# Mutating a nanobody against bacterial L-rhamnose mutarotase

The starting design is a 117-residue nanobody set against a mostly helical patch of a bacterial L-rhamnose mutarotase.

Target sequence: MKRKASIMFVHQDKYEEYKQRHDDIWPEMAEALKAHGAHHYSIFLDEETGRLFAYLEIEDEEKWRKMADTEVCQRWWKSMAPLMKTNSDFSPVAIDLKEVFYLD

Starting design: QVQLQESGGGLVEAGGSLRLSCLGSGLEDFTGTVGWFRQAPGKEREFVASIGYDGGSTNYADSVKGRFTISRDNAKNTVYLQMSSLKPEDTAVYYCAGGGKGSGLVWGQGTQVTVSS

In silico complex, binder last:
């Protein structure tokens, strides 16, 4: 499996709602993530800056890339867009991070 | 923790109807989006329908649109799947699922639906 990390941005007045939406994740969204090979998906919030640090492990890069094209993912992005910085297609603004250390 | 239990499955002839129920119980209110899924023998589990807590946020798989209706009664902590115009290809074990707050989804045990021709 390949490790992936990124930074996204939640609006400062939306921290609690961001957490509640994920605590209450749509069953079809959770199933779609698993079907596209995602594992150990964690999102951490820096409350001082509104930065969200996402970490996950993926089975396959091409399989994972197709997640964005799913109807459920696009509905999820649209539903989350008021809480965070998004691109014009409602995808989250994200900074991909480079892995610089790993210890098992 | 929320526990989910399905009921209402059975044997029905093609063109018939069944109503499935998903009862939530446990220490916390059953307040999240709930989905129905189904799994036929030898096939992968597939999404059927989902409903948000307010009852107005529904979504359906294309294969069941116009035939199935999802609803909920929050006073009874129950989500329903009304299935109509049933076809043999609807034969499956039907599961309900909801959010597990960091533990993935909470699943029911499943209820068998068999549609005979």
């Amino acid at each position: 499996m390949k490790r992936k990390a990124s930074i996204m941005f939640v609006h400062q007045d939306k921290y609690e709602e961001y957490k509640q939406r994920h605590d209450d994740i749509w069953p079809e969204m959770a199933e779609a993530l698993k079907a596209h090979g995602a594992h150990h998906y964690s999102i951490f919030l820096d409350e001082e800056t509104g930065r969200l640090f996402a970490y996950l492990e993926i089975e396959d890069e091409e399989k994972w890339r197709k997640m964005a094209d799913t109807e459920v993912c696009q509905r999820w992005w649209k539903s989350m867009a008021p809480l965070m910085k998004t691109n014009s297609d409602f995808s989250p603004v994200a900074i991909d991070l480079k892995e610089v250390f790993y210890l098992d | 923790q929320v526990q989910l239990q399905e009921s209402g499955g059975g044997l029905v002839e093609a063109g018939g109807s069944l109503r499935l129920s998903c009862l939530g119980s446990g220490l916390e209110d059953f307040t999240g989006t709930v989905g129905w899924f189904r799994q036929a023998p030898g096939k992968e589990r597939e999404f059927v329908a989902s409903i948000g807590y307010d009852g107005g946020s529904t979504n359906y798989a294309d294969s069941v649109k116009g035939r199935f209706t999802i609803s909920r009664d929050n006073a009874k902590n129950t989500v329903y799947l009304q299935m109509s115009s049933l076809k043999p290809e609807d034969t499956a074990v039907y599961y309900c699922a909801g959010g597990g707050k960091g533990s993935g989804l909470v699943w029911g045990q499943g209820t068998q639906v068999t549609v005979s021709s």

Residues are numbered sequentially along each chain, not by an antibody scheme. The binder's T33 in CDR1 rests on target W26 and P27, while in CDR2 its S50 hydrogen-bonds to target E28 and its N59 lies against target R75. In CDR3, K101 meets target D23, and L105 covers target P27 and A30. The framework also takes part: R45 forms a salt bridge with target E31, F37 lies on target P27 and E31, F47 on target E28, and W107 on target E31.

All structures, and all gains or losses in binding, are computed rather than measured. Each candidate is made from the running best and compared with it.

## 1. A97V

Were the binder to take on A97V, the predicted result would be a large loss of binding. A97 in CDR3 only grazes target P27, and with valine the candidate has no reliable bound arrangement. The branched side chain probably needs more room than this position offers. The starting design remains the running best.

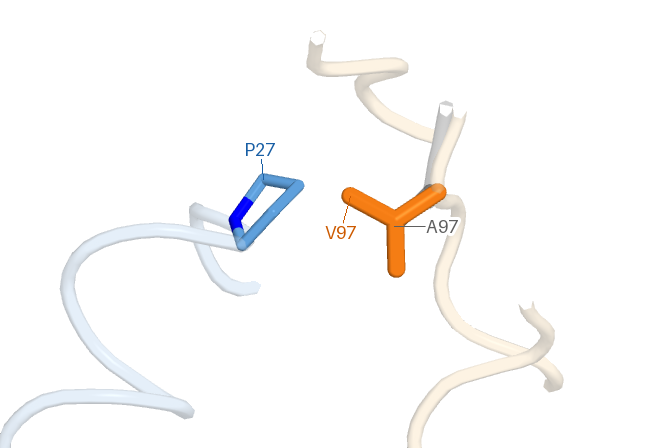
A97V beside target P27, with the old side chain in gray, the new one in orange and target residues in blue. Here and below, any dashes link polar atoms that lie close in one sampled model; the description keeps to bonds found in a majority of the models.

## 2. G32Y + A97R

G32Y + A97R on the binder sends predicted binding far below the running best. G32 in CDR1 lightly touches target D24, as A97 does target P27, and the candidate cannot be placed with confidence. Both mutations add considerable bulk, so crowding is plausible, but their effects cannot be separated. Neither is kept.

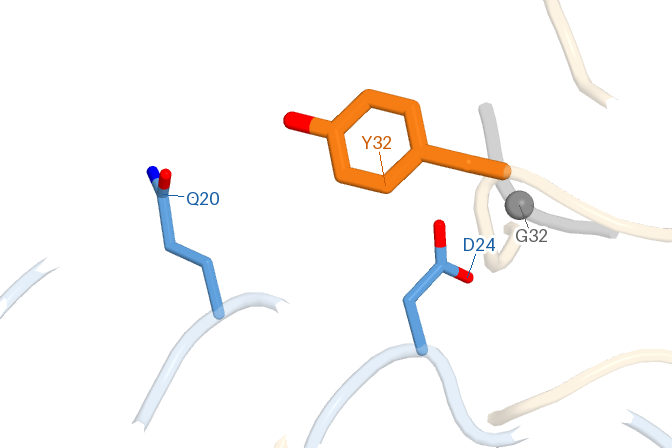
G32Y with target Q20 and D24, the candidate laid onto the earlier design's pose.

## 3. T33M + A97I

Checked in silico, T33M + A97I looks like a major downgrade. Binder T33 sits on target W26 and P27 beforehand, and no dependable complex emerges afterward. Isoleucine is branched like the valine already tried at 97 and could explain the loss alone, leaving methionine's effect unknown. The pair is dropped.

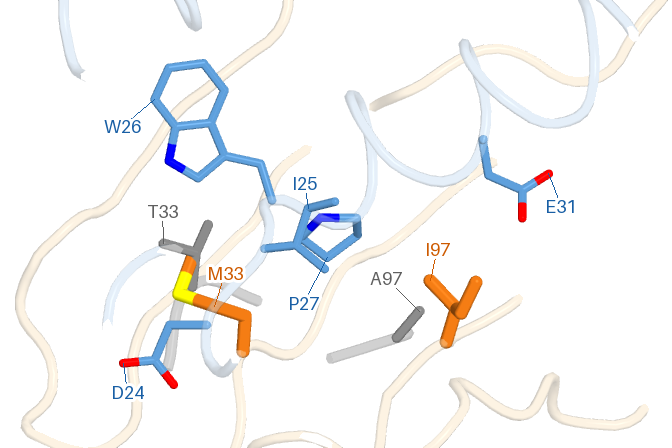
T33M + A97I near target D24, I25, W26, P27 and E31.

## 4. N59K

Here N59K sharply lowers predicted binding. The neutral N59 of CDR2 lies against target R75, whereas the lysine candidate finds no convincing position on the target. Repulsion between lysine and arginine is a likely cause, though the added length may also matter. N59 stays.

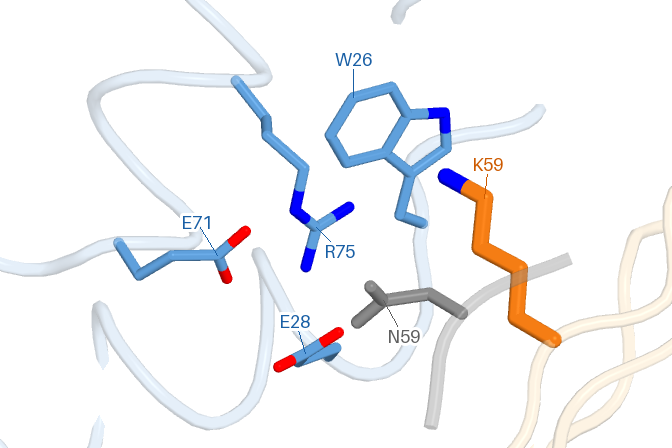
N59K among target W26, E28, E71 and R75.

## 5. T33H

Following T33H, the complex with the target is predicted to be more stable. Histidine keeps threonine's packing on target W26 and P27 and extends it to target D24, to which it hydrogen-bonds through both side chain and backbone. A flat ring with polar nitrogens seems well suited to a spot where an acid adjoins tryptophan and proline. This candidate becomes the running best.

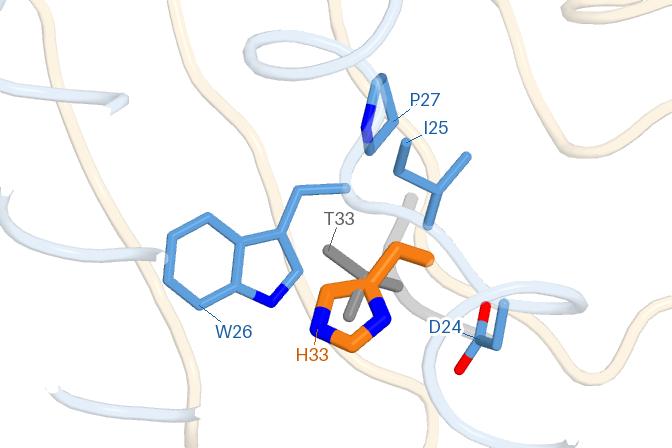
T33H with target D24, I25, W26 and P27.

## 6. H33L

Were the binder to take on H33L, the expected result would be a steep fall in binding. Histidine bonds to target D24 and lies on target W26 and P27, but leucine yields no trustworthy complex. Its side chain cannot hydrogen-bond as histidine and threonine can, which suggests that hydrophobic packing is not enough here. H33 is retained.

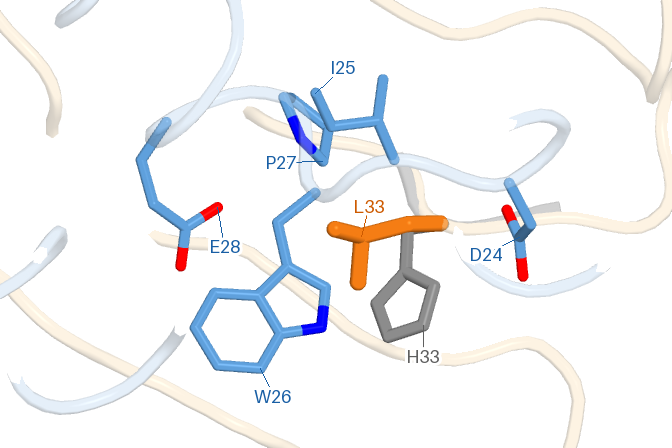
H33L with target D24, I25, W26, P27 and E28, the candidate superimposed on the earlier design's pose.

## 7. G35Q

G35Q on the binder puts computed binding far down against the running best. G35 in CDR1 just brushes target P27, and with glutamine the binding mode is uncertain. The light contact probably marks a small gap that a long, polar side chain overfills. The mutation is discarded.

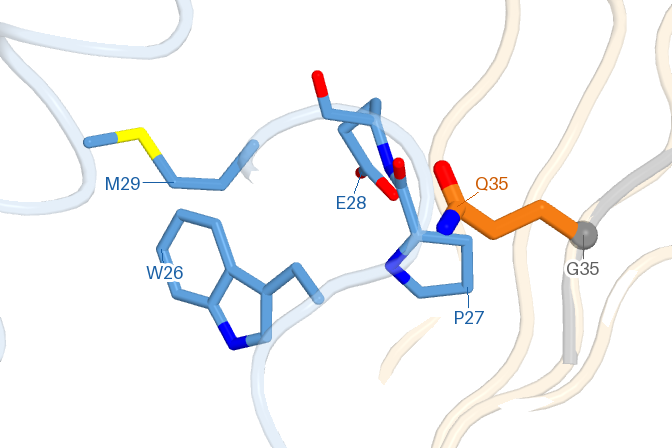
G35Q with target W26, P27, E28 and M29, the candidate laid onto the earlier design's pose.

## 8. S50Y

Checked in silico, S50Y looks like a severe downgrade. The binder's serine hydrogen-bonds to target E28, and the tyrosine candidate has no reliable placement. Tyrosine also carries a hydroxyl, but at the far end of a large ring, where it probably cannot reproduce that short-range bond. S50 stays.

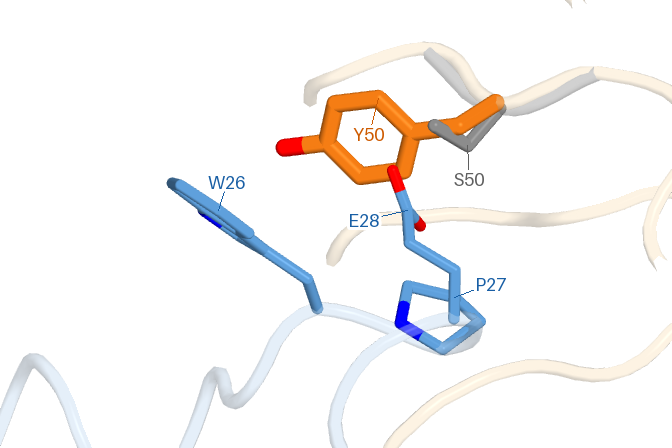
S50Y with target W26, P27 and E28, the candidate superimposed on the earlier design's pose.

## 9. V34I + G35F + S50N

Here V34I + G35F + S50N greatly lowers predicted binding. Binder V34 and G35 skim target P27 and S50 bonds to target E28, but no credible complex is found once they change. Phenylalanine may crowd the proline and asparagine may misplace the bond, though no mutation can be singled out. None is carried forward.

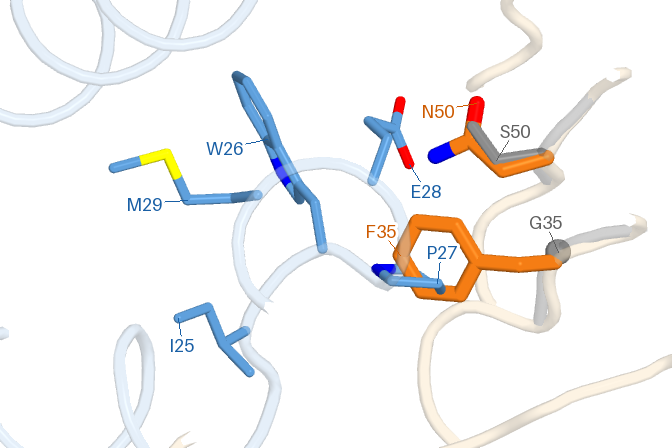
G35F and S50N with target I25, W26, P27, E28 and M29, the candidate laid onto the earlier design's pose.

## 10. G99A + G100R + K101G

Following G99A + G100R + K101G, the modelled complex is more stable. In the running best, none of these CDR3 residues holds a steady target contact, K101 having lost its hold on target D23. Now A99 packs against target D24 and G101 grazes target D23, while R100 makes no lasting contact.

The loop may fit this acidic stretch more closely, but credit belongs to the set as a whole. All three mutations enter the running best.

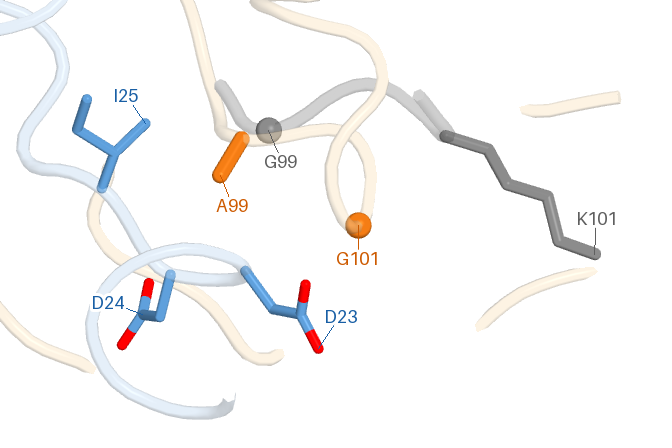
G99A and K101G beside target D23, D24 and I25.

## 11. L105F

Were the binder to take on L105F, the predicted result would be much weaker binding. Phenylalanine covers target P27 and A30 just as leucine does, but binder A99 loses its packing on target D24. The larger ring gains no new partner and may displace the rest of CDR3, although the contacts only partly explain so large a loss. The mutation is not kept.

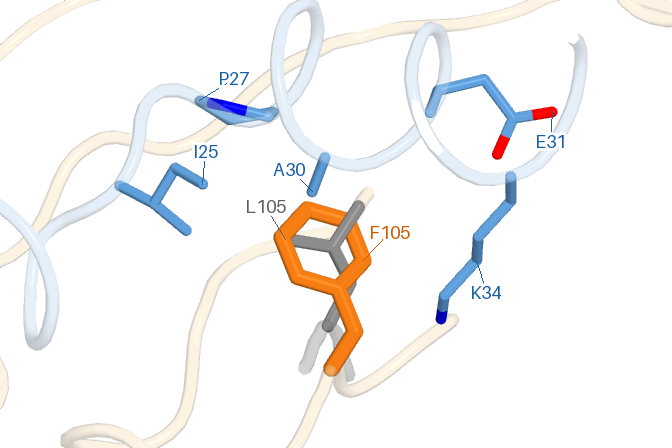
L105F with target I25, P27, A30, E31 and K34.

## 12. S50K + G102K

S50K + G102K on the binder leaves expected binding far below the running best. S50 bonds to target E28 and G102 in CDR3 lightly touches target D23, yet lysines at these positions give no dependable complex. Opposite charge evidently does not suffice, perhaps because lysine is too long for one or both sites. Both mutations are dropped.

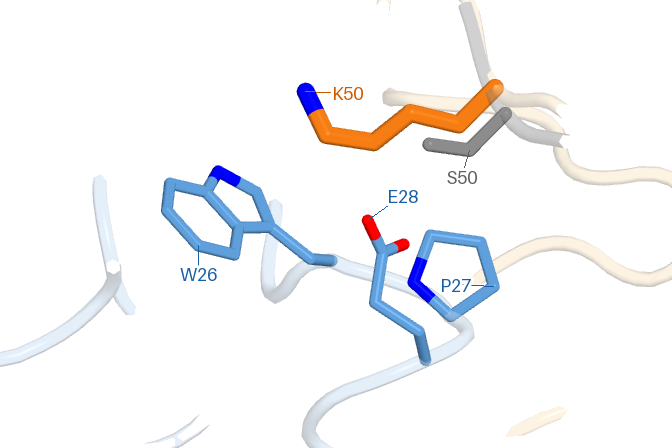
S50K with target W26, P27 and E28.

## 13. G32Q

Checked in silico, G32Q looks like a wash. Glutamine only grazes target D24, as glycine does. Elsewhere, binder N59 gains a hydrogen bond to target R75 and L105 reaches target E31, while H33 loses its packing on target P27. Position 32 appears to tolerate this side chain without profiting from it, and the running best is unchanged.

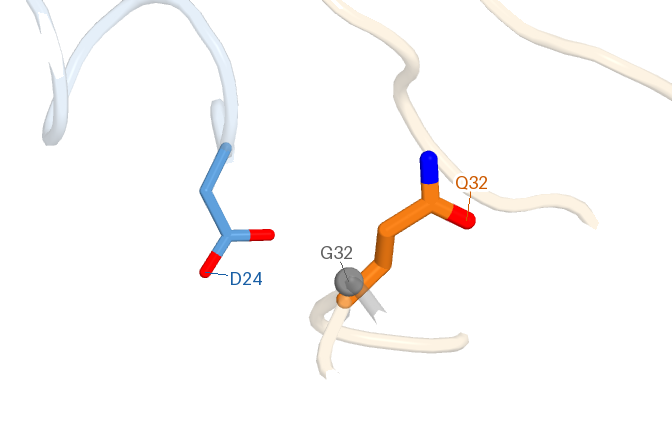
G32Q next to target D24.

## 14. L105I

Here L105I raises predicted binding. Leucine lies on target P27 and A30, whereas isoleucine sits farther along the helix, on target A30, E31 and K34. Binder A99 shifts from target D24 to P27, R100 now packs against target D23, and H33 adds a hydrogen bond to the backbone of target D24.

The two side chains are isomers, so shape is the likely cause: branching nearer the backbone may suit the helix surface and let CDR3 settle. L105I joins the running best.

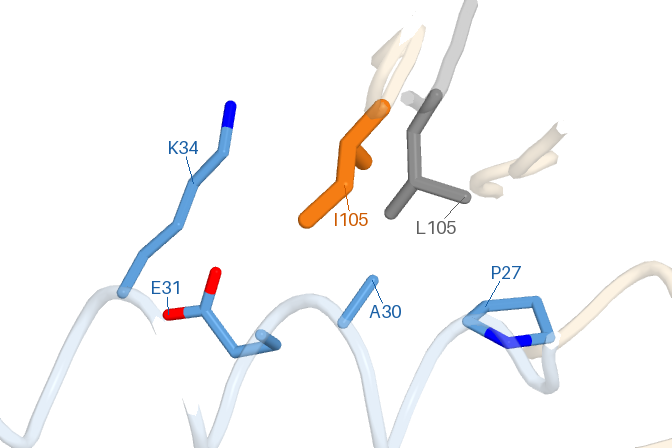
L105I with target P27, A30, E31 and K34.

## 15. V34L + S50T + A97Y

Following V34L + S50T + A97Y, the complex is predicted to be far less stable. Binder V34 and A97 brush target P27 and S50 bonds to target E28, but the candidate cannot be positioned reliably. Tyrosine at 97 is a suspect, since the smaller valine already appears too bulky there, though the other mutations may contribute. The set is discarded.

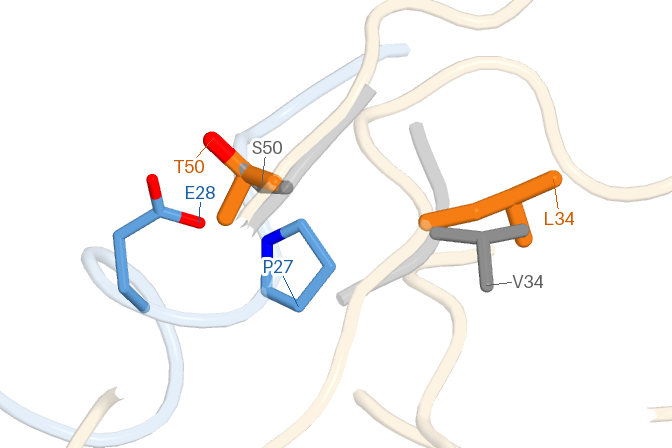
S50T and V34L with target P27 and E28, the candidate superimposed on the earlier design's pose.

## 16. G35Q + N59Q

Were the binder to take on G35Q + N59Q, the computed result would be a heavy loss of binding. In the running best, G35 grazes target P27, and N59 both packs against and hydrogen-bonds to target R75. The candidate has no convincing bound arrangement. G35Q alone has a similar effect, so little can be inferred about N59Q, and neither is kept.

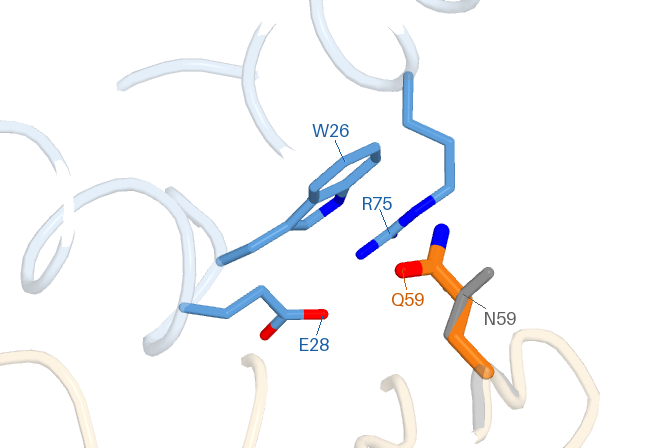
N59Q with target W26, E28 and R75, the candidate laid onto the earlier design's pose.

## 17. G35A + G98T

G35A + G98T on the binder lifts predicted binding above the running best. Alanine at 35 turns a glancing touch on target P27 into real packing, while threonine at 98 in CDR3 only brushes that proline, as glycine does.

A methyl group plausibly fills the gap that glutamine overfills, and replacing glycines may also stiffen the binder. Neither mutation is tested alone, so the gain belongs to the pair, which enters the running best.

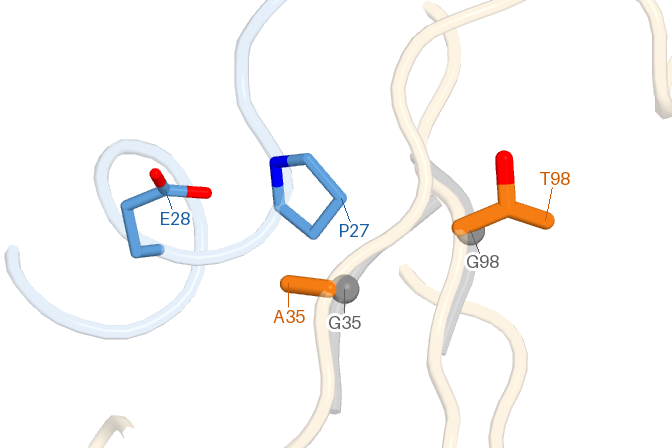
G35A + G98T beside target P27 and E28.

## 18. H33D + S50T

Checked in silico, H33D + S50T looks like a substantial downgrade. Aspartate at 33 packs against and hydrogen-bonds to target W26, but gives up histidine's contacts with target D24 and P27, perhaps partly because the two acids repel. Threonine at 50 only grazes target E28, where serine makes a hydrogen bond.

Binder F37 also leaves target E28, N59 loses its bond to target R75, and R100 loses its bond to the backbone of target D23. New contacts from A99 to target D24, G102 to target D23 and I105 to target P27 apparently do not compensate. The pair is dropped.

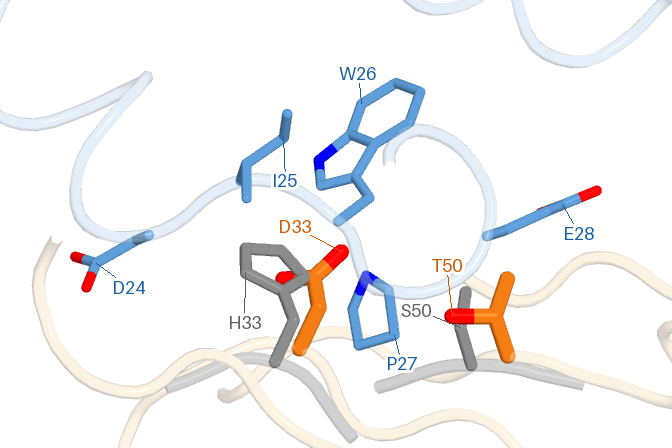
H33D + S50T with target D24, I25, W26, P27 and E28.

## 19. H33W + R100Y

Here H33W + R100Y lowers predicted binding by a wide margin. Tryptophan at 33 packs only against target W26, without histidine's hold on target D24 and P27. Tyrosine at 100 merely brushes target D23, against which arginine packs while bonding to its backbone.

Binder G101 loses its backbone bond to target D23, and the F37 packing and S50 bond at target E28 disappear, although A99 gains target D24 and I105 gains target P27. The bulky rings may shift the binder off its polar contacts, with each one's share unknown. Neither is kept.

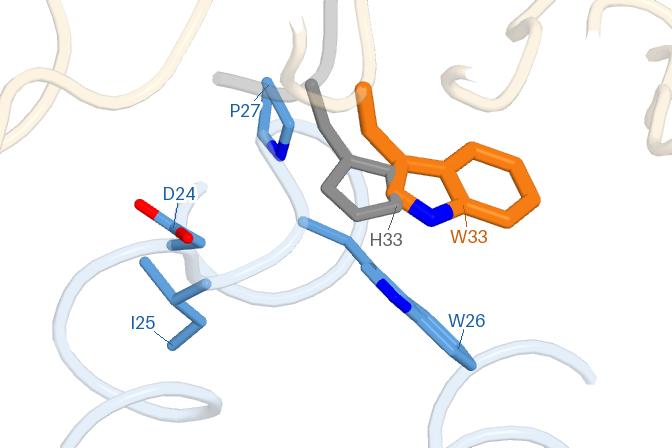
H33W with target D24, I25, W26 and P27.

## The best design and what the target favors

The best design is candidate 17, which carries T33H + G35A + G98T + G99A + G100R + K101G + L105I. It is predicted to bind far better than the starting design, and its interface is modelled with confidence.

Final sequence: QVQLQESGGGLVEAGGSLRLSCLGSGLEDFTGHVAWFRQAPGKEREFVASIGYDGGSTNYADSVKGRFTISRDNAKNTVYLQMSSLKPEDTAVYYCATARGGSGIVWGQGTQVTVSS

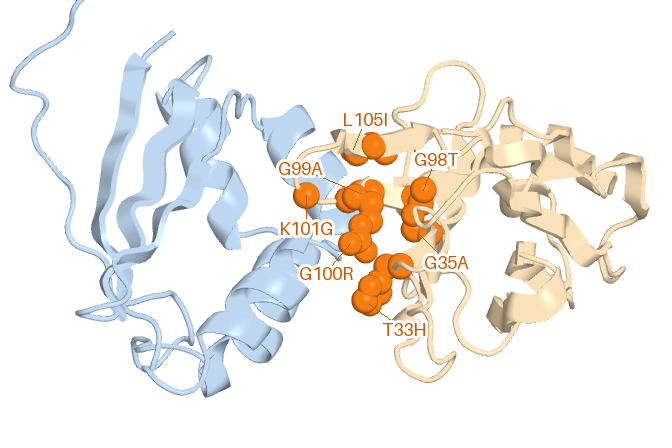
The whole final complex, with the target in pale blue, the binder in pale orange and the side chains that differ from the start as orange spheres.

The predictions favor hydrogen-bonding partners along the target's H22–D24 stretch. Histidine at binder position 33 is the best-supported choice, bonding to target D24 while covering target W26 and P27. Binder R100 bonds to the backbone of target D23, and G101 pairs backbone to backbone with target H22 and D23, though neither is tested alone.

Around target P27 they favor small nonpolar side chains, with alanine at binder positions 35, 97 and 99. The helix face at target A30, E31 and K34 suits a branched aliphatic residue, I105. Short polar residues serve best among those tried opposite target E28 and R75, namely S50 and N59. The framework's F37, F47, W107 and the R45 salt bridge hold target E28 and E31 in the final model, but are never varied.

Taken singly, the mutations the predictions disfavor are leucine at binder position 33, glutamine at 35, valine at 97, aromatic rings at 50 or 105, and lysine at 59, facing target R75. Overall, they favor small gains in fit that preserve the hydrogen bonds to target D24 and E28 over added bulk or charge for its own sake.